# Minibinder design against the C-terminal region of a possible streptomycin 6-kinase from Actinomycetes

Target sequence: MIDPKPYVGDPTYDVLQHMLDHVDRLAADPVGFASRIAGLLGLDRERLRLWLFARCVEGSIDQPRLWHIAAMLHL

Starting binder: MSLEERFEKAAQNFLESSIKYANGDEDAGPEVMRNADEVLDIIDEVKKEEGFDPFSDFFDRFKKKIKKYKKKIKKQ

Here is the predicted structure of the unmutated complex.
Amino acid sequence: MIDPKPYVGDPTYDVLQHMLDHVDRLAADPVGFASRIAGLLGLDRERLRLWLFARCVEGSIDQPRLWHIAAMLHL
Amino acid sequence: MSLEERFEKAAQNFLESSIKYANGDEDAGPEVMRNADEVLDIIDEVKKEEGFDPFSDFFDRFKKKIKKYKKKIKKQ
């Protein structure tokens, strides 16, 4: 088998839900919050930022507050 | 551009046009539809890539939500 199955609970993916459960902290400084989480968990900062951005764009379809957060994450 | 850069750009275009549409810009509707189609196309490209699996459920949900949103806009 050349490509192993993905790990149960990819750390980057799992942390996205945690960050969105704290939407007020996220909205105050999305980049800073993501950077702190990436540093604490040993995750790639750019990868976490991109996935958080994607998750916020997806969520913004139903939750307009997430537009602002997504815009702050896009460079 | 890398696939990640293309995805980010497409998602940003979709976001910006969606904001315009929500704010009452009637001309933004066709723009949202085009940008939604581009995001859907890029998601299909990502699903063909090796190593994509950890985010498969997210992309499936994103596609479903985009398709539902497109139907809502088309009816308006």

All structures and binding outcomes here are computed predictions, not measurements.

## Step 1: F55W+K65R

For the F55W+K65R variant, binding to the target probably deteriorates sharply. In the template (the best design so far), binder Phe55 packs against target Tyr13 and Trp51, while binder Lys65 touches target Ile61 and forms salt bridges with Glu58 and Asp62. Both substitutions keep the chemistry but add bulk, which may fit poorly. The variant has no reliable pose, and the two effects cannot be separated.

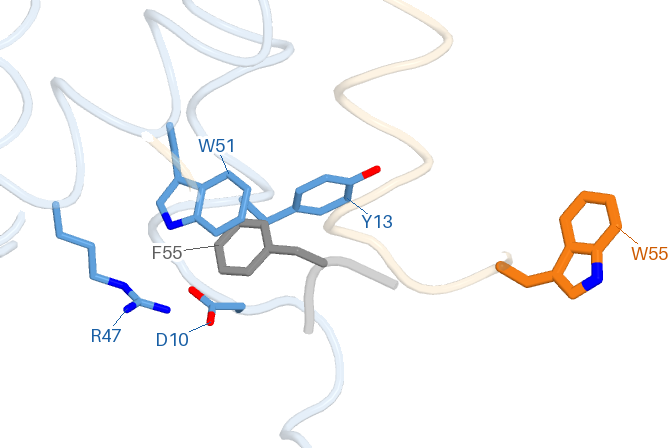
F55W overlaid on the template's pose near target Tyr13 and Trp51, with the old side chain gray, the new one orange and target residues blue. Here and below, any dashes link polar atoms that lie close in one sampled model; only those that persist from model to model count as bonds in the text.

## Step 2: E50Y

The E50Y change is predicted to hurt binding. Position 50, in binder helix 3, makes no lasting target contact as either glutamate or tyrosine, so the contacts leave the decline unexplained.

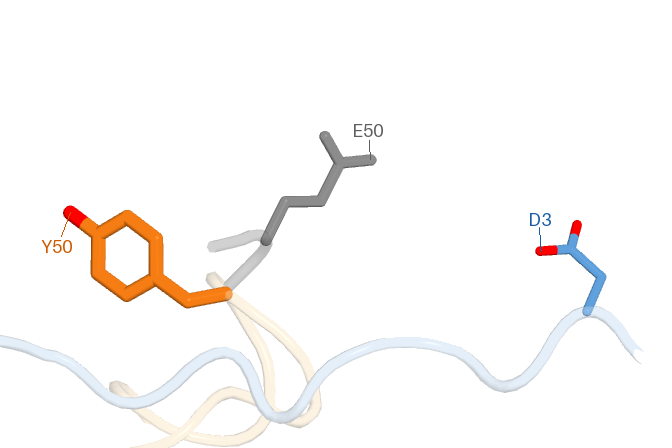
E50Y, shown with target Asp3.

## Step 3: F55L+K65N

Of the template and the F55L+K65N variant, the better predicted binder is the template. Binder Leu55 keeps target Trp51 but trades Tyr13 for Thr12. Binder Asn65 hydrogen-bonds to target Glu58 but, being short and neutral, gives up the salt bridges and the Ile61 contact. New hydrogen bonds elsewhere apparently fail to compensate, and either substitution could be responsible.

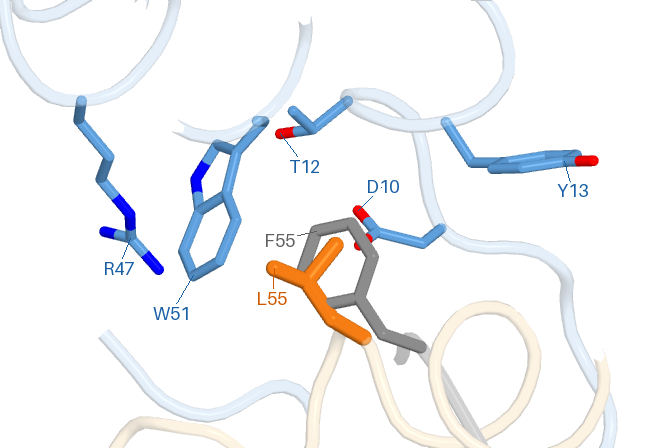
F55L among target Thr12, Tyr13 and Trp51.

## Step 4: L15A+K65P

For binding to the target, L15A+K65P is expected to be highly detrimental. No credible complex emerges. Alanine cuts back the side chain that binder Leu15 rests on target Trp67 and Ala70, while proline removes the charge of binder Lys65 and may distort helix 3. Either could be enough.

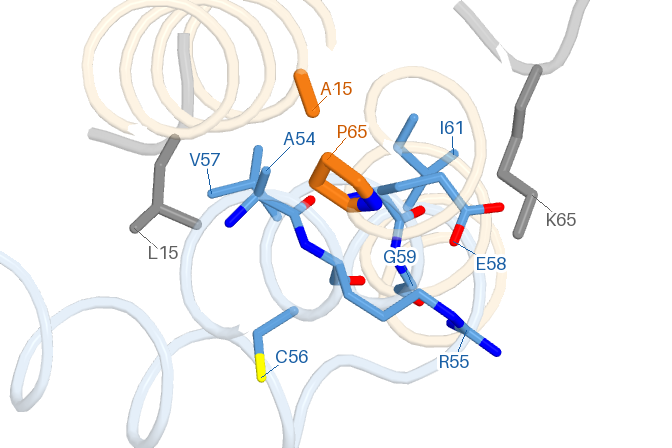
K65P and L15A overlaid on the template's pose, with target Val57, Glu58 and Ile61.

## Step 5: F58I

With F58I, binding probably deteriorates. Binder Phe58 spans target Tyr13, Trp51, Ala54, Arg55 and Glu58. Isoleucine picks up target Leu16 but no longer reaches Arg55 or Glu58, and binder Phe55 loses target Tyr13. A flat ring seems to cover this broad patch better than a branched aliphatic group.

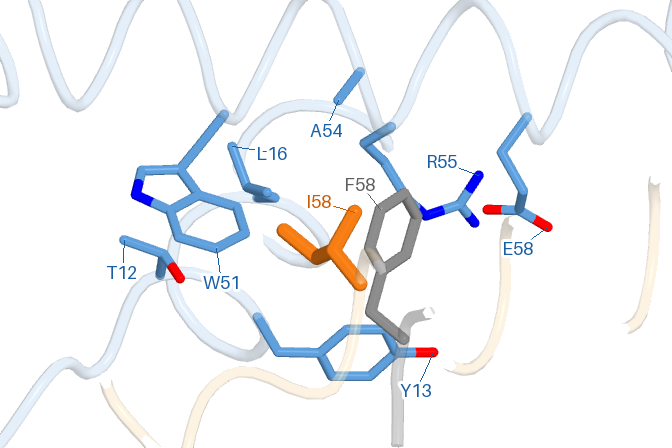
F58I amid target Tyr13, Leu16, Trp51, Ala54, Arg55 and Glu58.

## Step 6: F7W

The F7W change is predicted to hurt binding badly. Phe7, in binder helix 1, lies against target Ala54, and with tryptophan there the binder cannot be placed with confidence. The larger indole may lack room so close to the target helix.

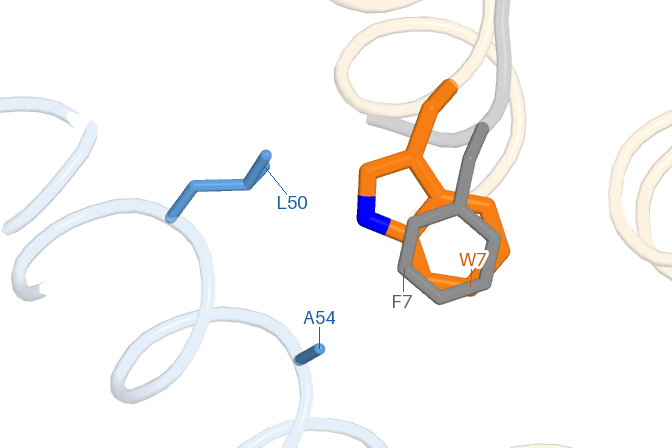
F7W beside target Leu50 and Ala54.

## Step 7: E8D+S18G

Between the template and E8D+S18G, the predictions favor the template by a wide margin. Binder Glu8 pairs with target Arg49, hydrogen-bonds to His74 and packs against Leu50 and Phe53. Aspartate may hold its charge too near those hydrophobic residues. Binder Ser18 has no regular target contact, but glycine could loosen helix 1. The variant's pose is too uncertain to test either idea.

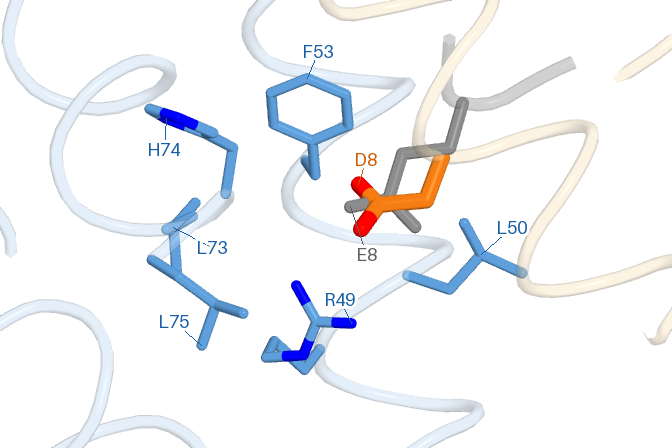
E8D near target Arg49, Leu50, Phe53 and His74.

## Step 8: Q12S

For modelled binding, Q12S is roughly neutral. Binder Gln12 touches target His74, and serine keeps that contact while adding a hydrogen bond to it. A smaller polar residue appears tolerable here, but the template retains glutamine.

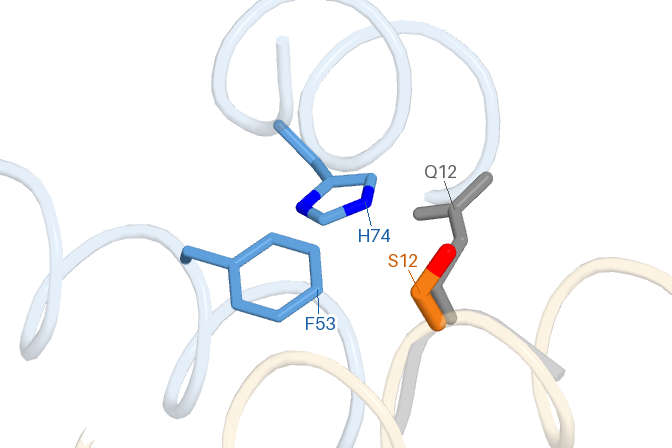
Q12S with target Phe53 and His74.

## Step 9: F14Y+F58K

For F14Y+F58K, binding probably deteriorates severely. Tyrosine adds a hydroxyl where binder Phe14 meets the nonpolar target residues Val57 and Ile61. Lysine replaces the broadly packed ring of binder Phe58 with a positive charge near target Arg55. Both are plausible liabilities, and no dependable pose is found.

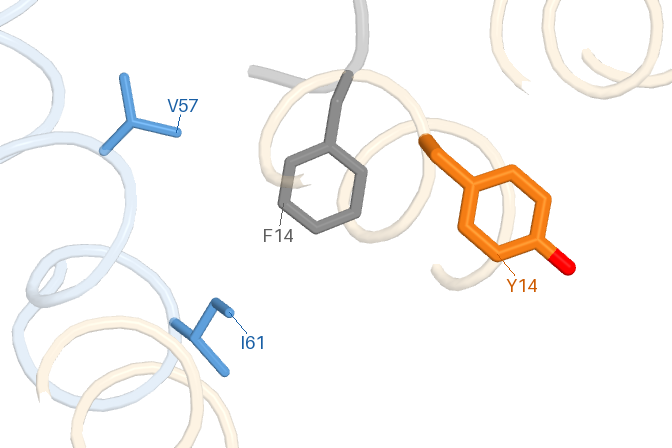
F14Y overlaid on the template's pose, next to target Val57 and Ile61.

## Step 10: P54N+F58I

The P54N+F58I change is expected to hurt binding. Binder Asn54 touches target Asp10, as proline does. Binder Ile58 now reaches only target Tyr13 and Leu16, and binder Arg61 loses its salt bridge to target Glu58, although binder Glu4 gains one to target Arg47. As F58I is unfavorable alone, the lost ring may account for the decline, and P54N does not rescue it.

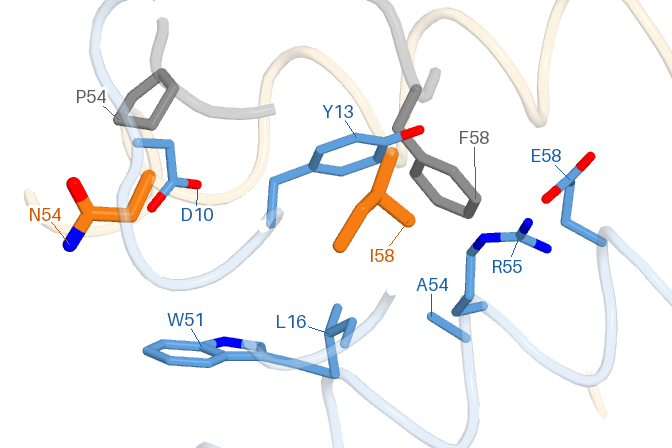
F58I and P54N with target Asp10, Tyr13, Leu16 and Trp51.

## Step 11: F59R

Of the template and F59R, the template is by far the better predicted binder. Binder Phe59 packs against target Trp51, whereas arginine makes no persistent target contact. Neighboring binder residues Pro54 and Phe55 also lose target Asp10 and Tyr13, respectively. Despite some new packing along helix 1, this suggests that Phe59 helps seat this stretch of helix 3.

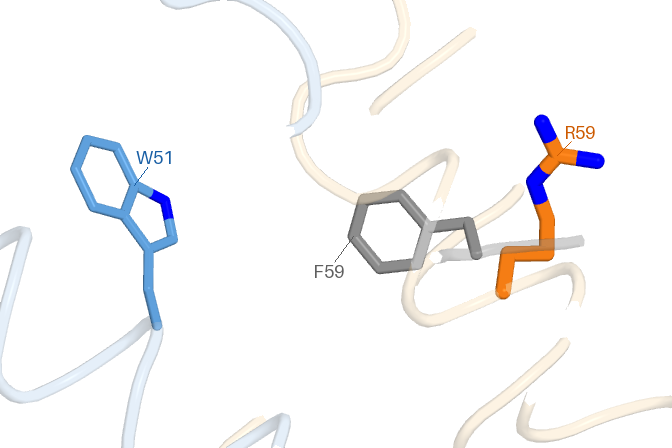
F59R beside target Trp51.

## Step 12: E5M

For binding to the target, E5M is predicted to be beneficial. Neither residue at binder position 5 contacts the target consistently, so the reason is unclear. The effect may be indirect, since binder Phe7 gains packing against target Trp51 and binder Phe62 against target Ile61. This variant becomes the template.

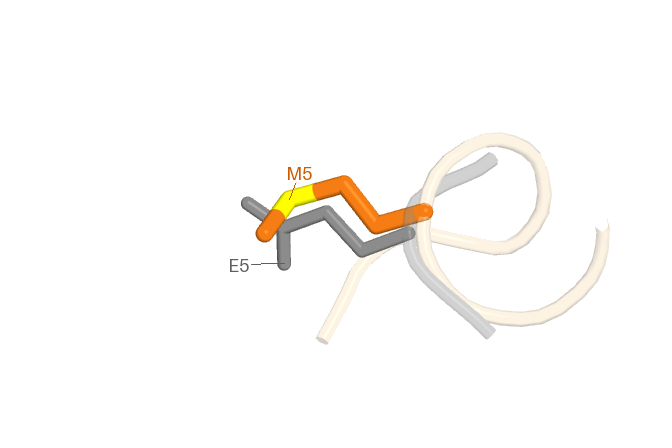
E5M, with no target residue near enough to draw.

## Step 13: E8A+G51K

With E8A+G51K, binding probably improves greatly. Binder Glu8 pairs with target Arg49 and His74, but also sits near the like-charged Glu46. Alanine gives up those polar interactions and packs against target Leu50 and Leu75. Meanwhile, binder Glu4 gains a salt bridge to target Arg47 and a hydrogen bond to Trp51.

Removing the charge may let helix 1 settle better. Binder position 51 has no consistent target contact before or after, but lysine favors a helix more than glycine does and could also contribute. Neither substitution is tested alone, and both enter the template.

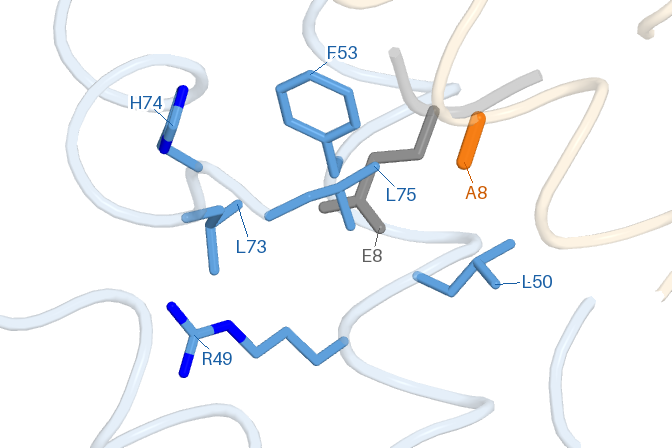
E8A with target Arg49, Leu50, His74 and Leu75.

## Step 14: F52D

The F52D change is predicted to hurt binding severely. In the current template, binder Phe52 packs against target Trp51. Aspartate loses that contact, and binder Ala8 and Gln12 both lose target Leu75. A short, charged side chain is probably a poor substitute for a ring against this tryptophan.

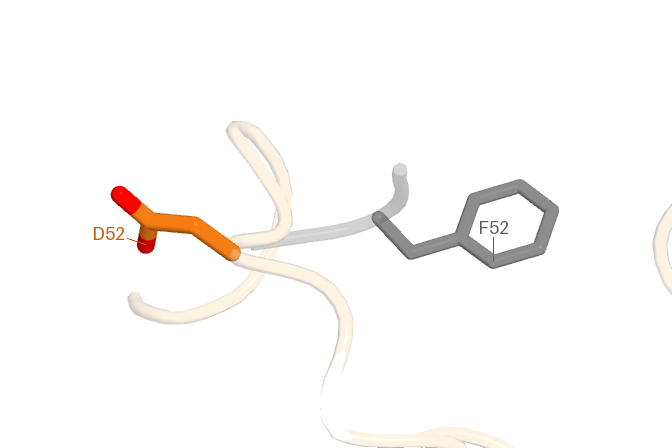
F52D, with the template overlaid on the variant's pose and no target residue near enough to draw.

## Step 15: E4S+F14Y

Between the template and E4S+F14Y, the computed advantage lies heavily with the template. Serine lacks the charge and reach with which binder Glu4 engages target Arg47, Leu50 and Trp51. Tyrosine again brings a hydroxyl toward target Val57 and Ile61. As in step 9, no trustworthy pose results, which makes F14Y suspect, though it is never tested alone.

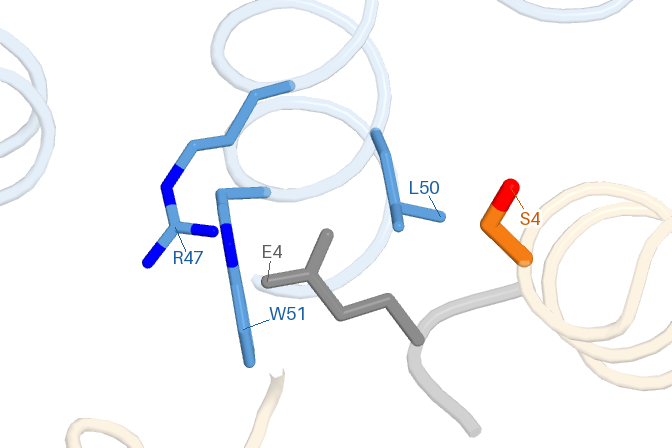
E4S near target Arg47, Leu50 and Trp51.

## Step 16: A8L

For modelled binding, A8L is detrimental. Leucine keeps the contact binder Ala8 has with target Leu50 but loses Leu75. Binder Glu4 also loses target Leu50, and binder Ala11 loses target Val57. The extra bulk may hold helix 1 away from the target.

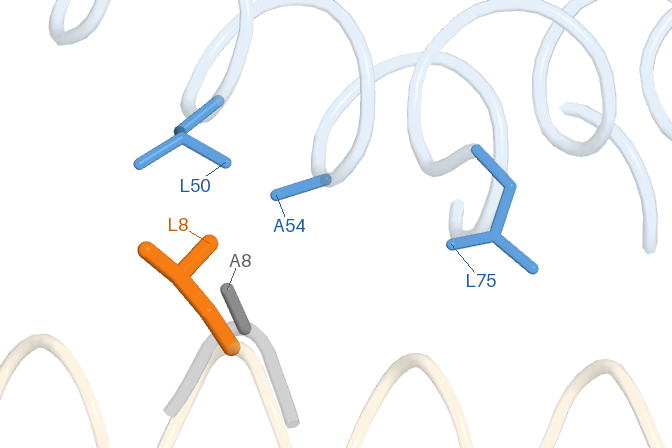
A8L with target Leu50, Ala54 and Leu75.

## The resulting design

The best design is the step 13 template, carrying E5M+E8A+G51K. It is predicted to bind far better than the starting binder, with a confidently modelled interface in which binder Met5 also touches target Leu75.

Final binder: MSLEMRFAKAAQNFLESSIKYANGDEDAGPEVMRNADEVLDIIDEVKKEEKFDPFSDFFDRFKKKIKKYKKKIKKQ

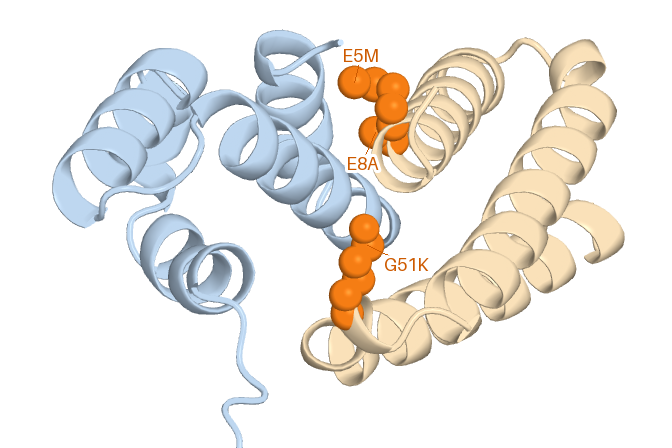
The final complex, with the target pale blue, the binder pale orange and side chains that differ from the start as orange spheres.

## What this target wants

The predictions favor a largely hydrophobic face built from binder helices 1 and 3. Phenylalanines at binder positions 7, 52, 55 and 59 surround target Trp51, and another at 58 spans target Tyr13 to Glu58. Single substitutions support keeping phenylalanine at 7, 52, 58 and 59. Binder Phe14 and Phe62 cover target Val57 and Ile61, while binder Leu15, Ile19 and Ala22 line target Trp67, though none of these is tested alone.

Near target Leu50 and Leu75, the modelled preference is for small, nonpolar alanine at binder position 8 and methionine over glutamate at 5. Binder position 12 accepts glutamine or serine. The favored design also has lysine at 51 and long charged side chains facing opposite charges: binder Glu4 with target Arg47, binder Arg61 with target Glu58, and binder Lys65 with target Glu58 and Asp62.

The predictions argue against extra bulk at binder positions 7 and 8, charged replacements at 52 and 59, isoleucine at 58 and tyrosine at 50. Tyrosine at 14 and replacements of Glu4, Leu15, Phe55 or Lys65 also look risky, on the weaker evidence of paired substitutions.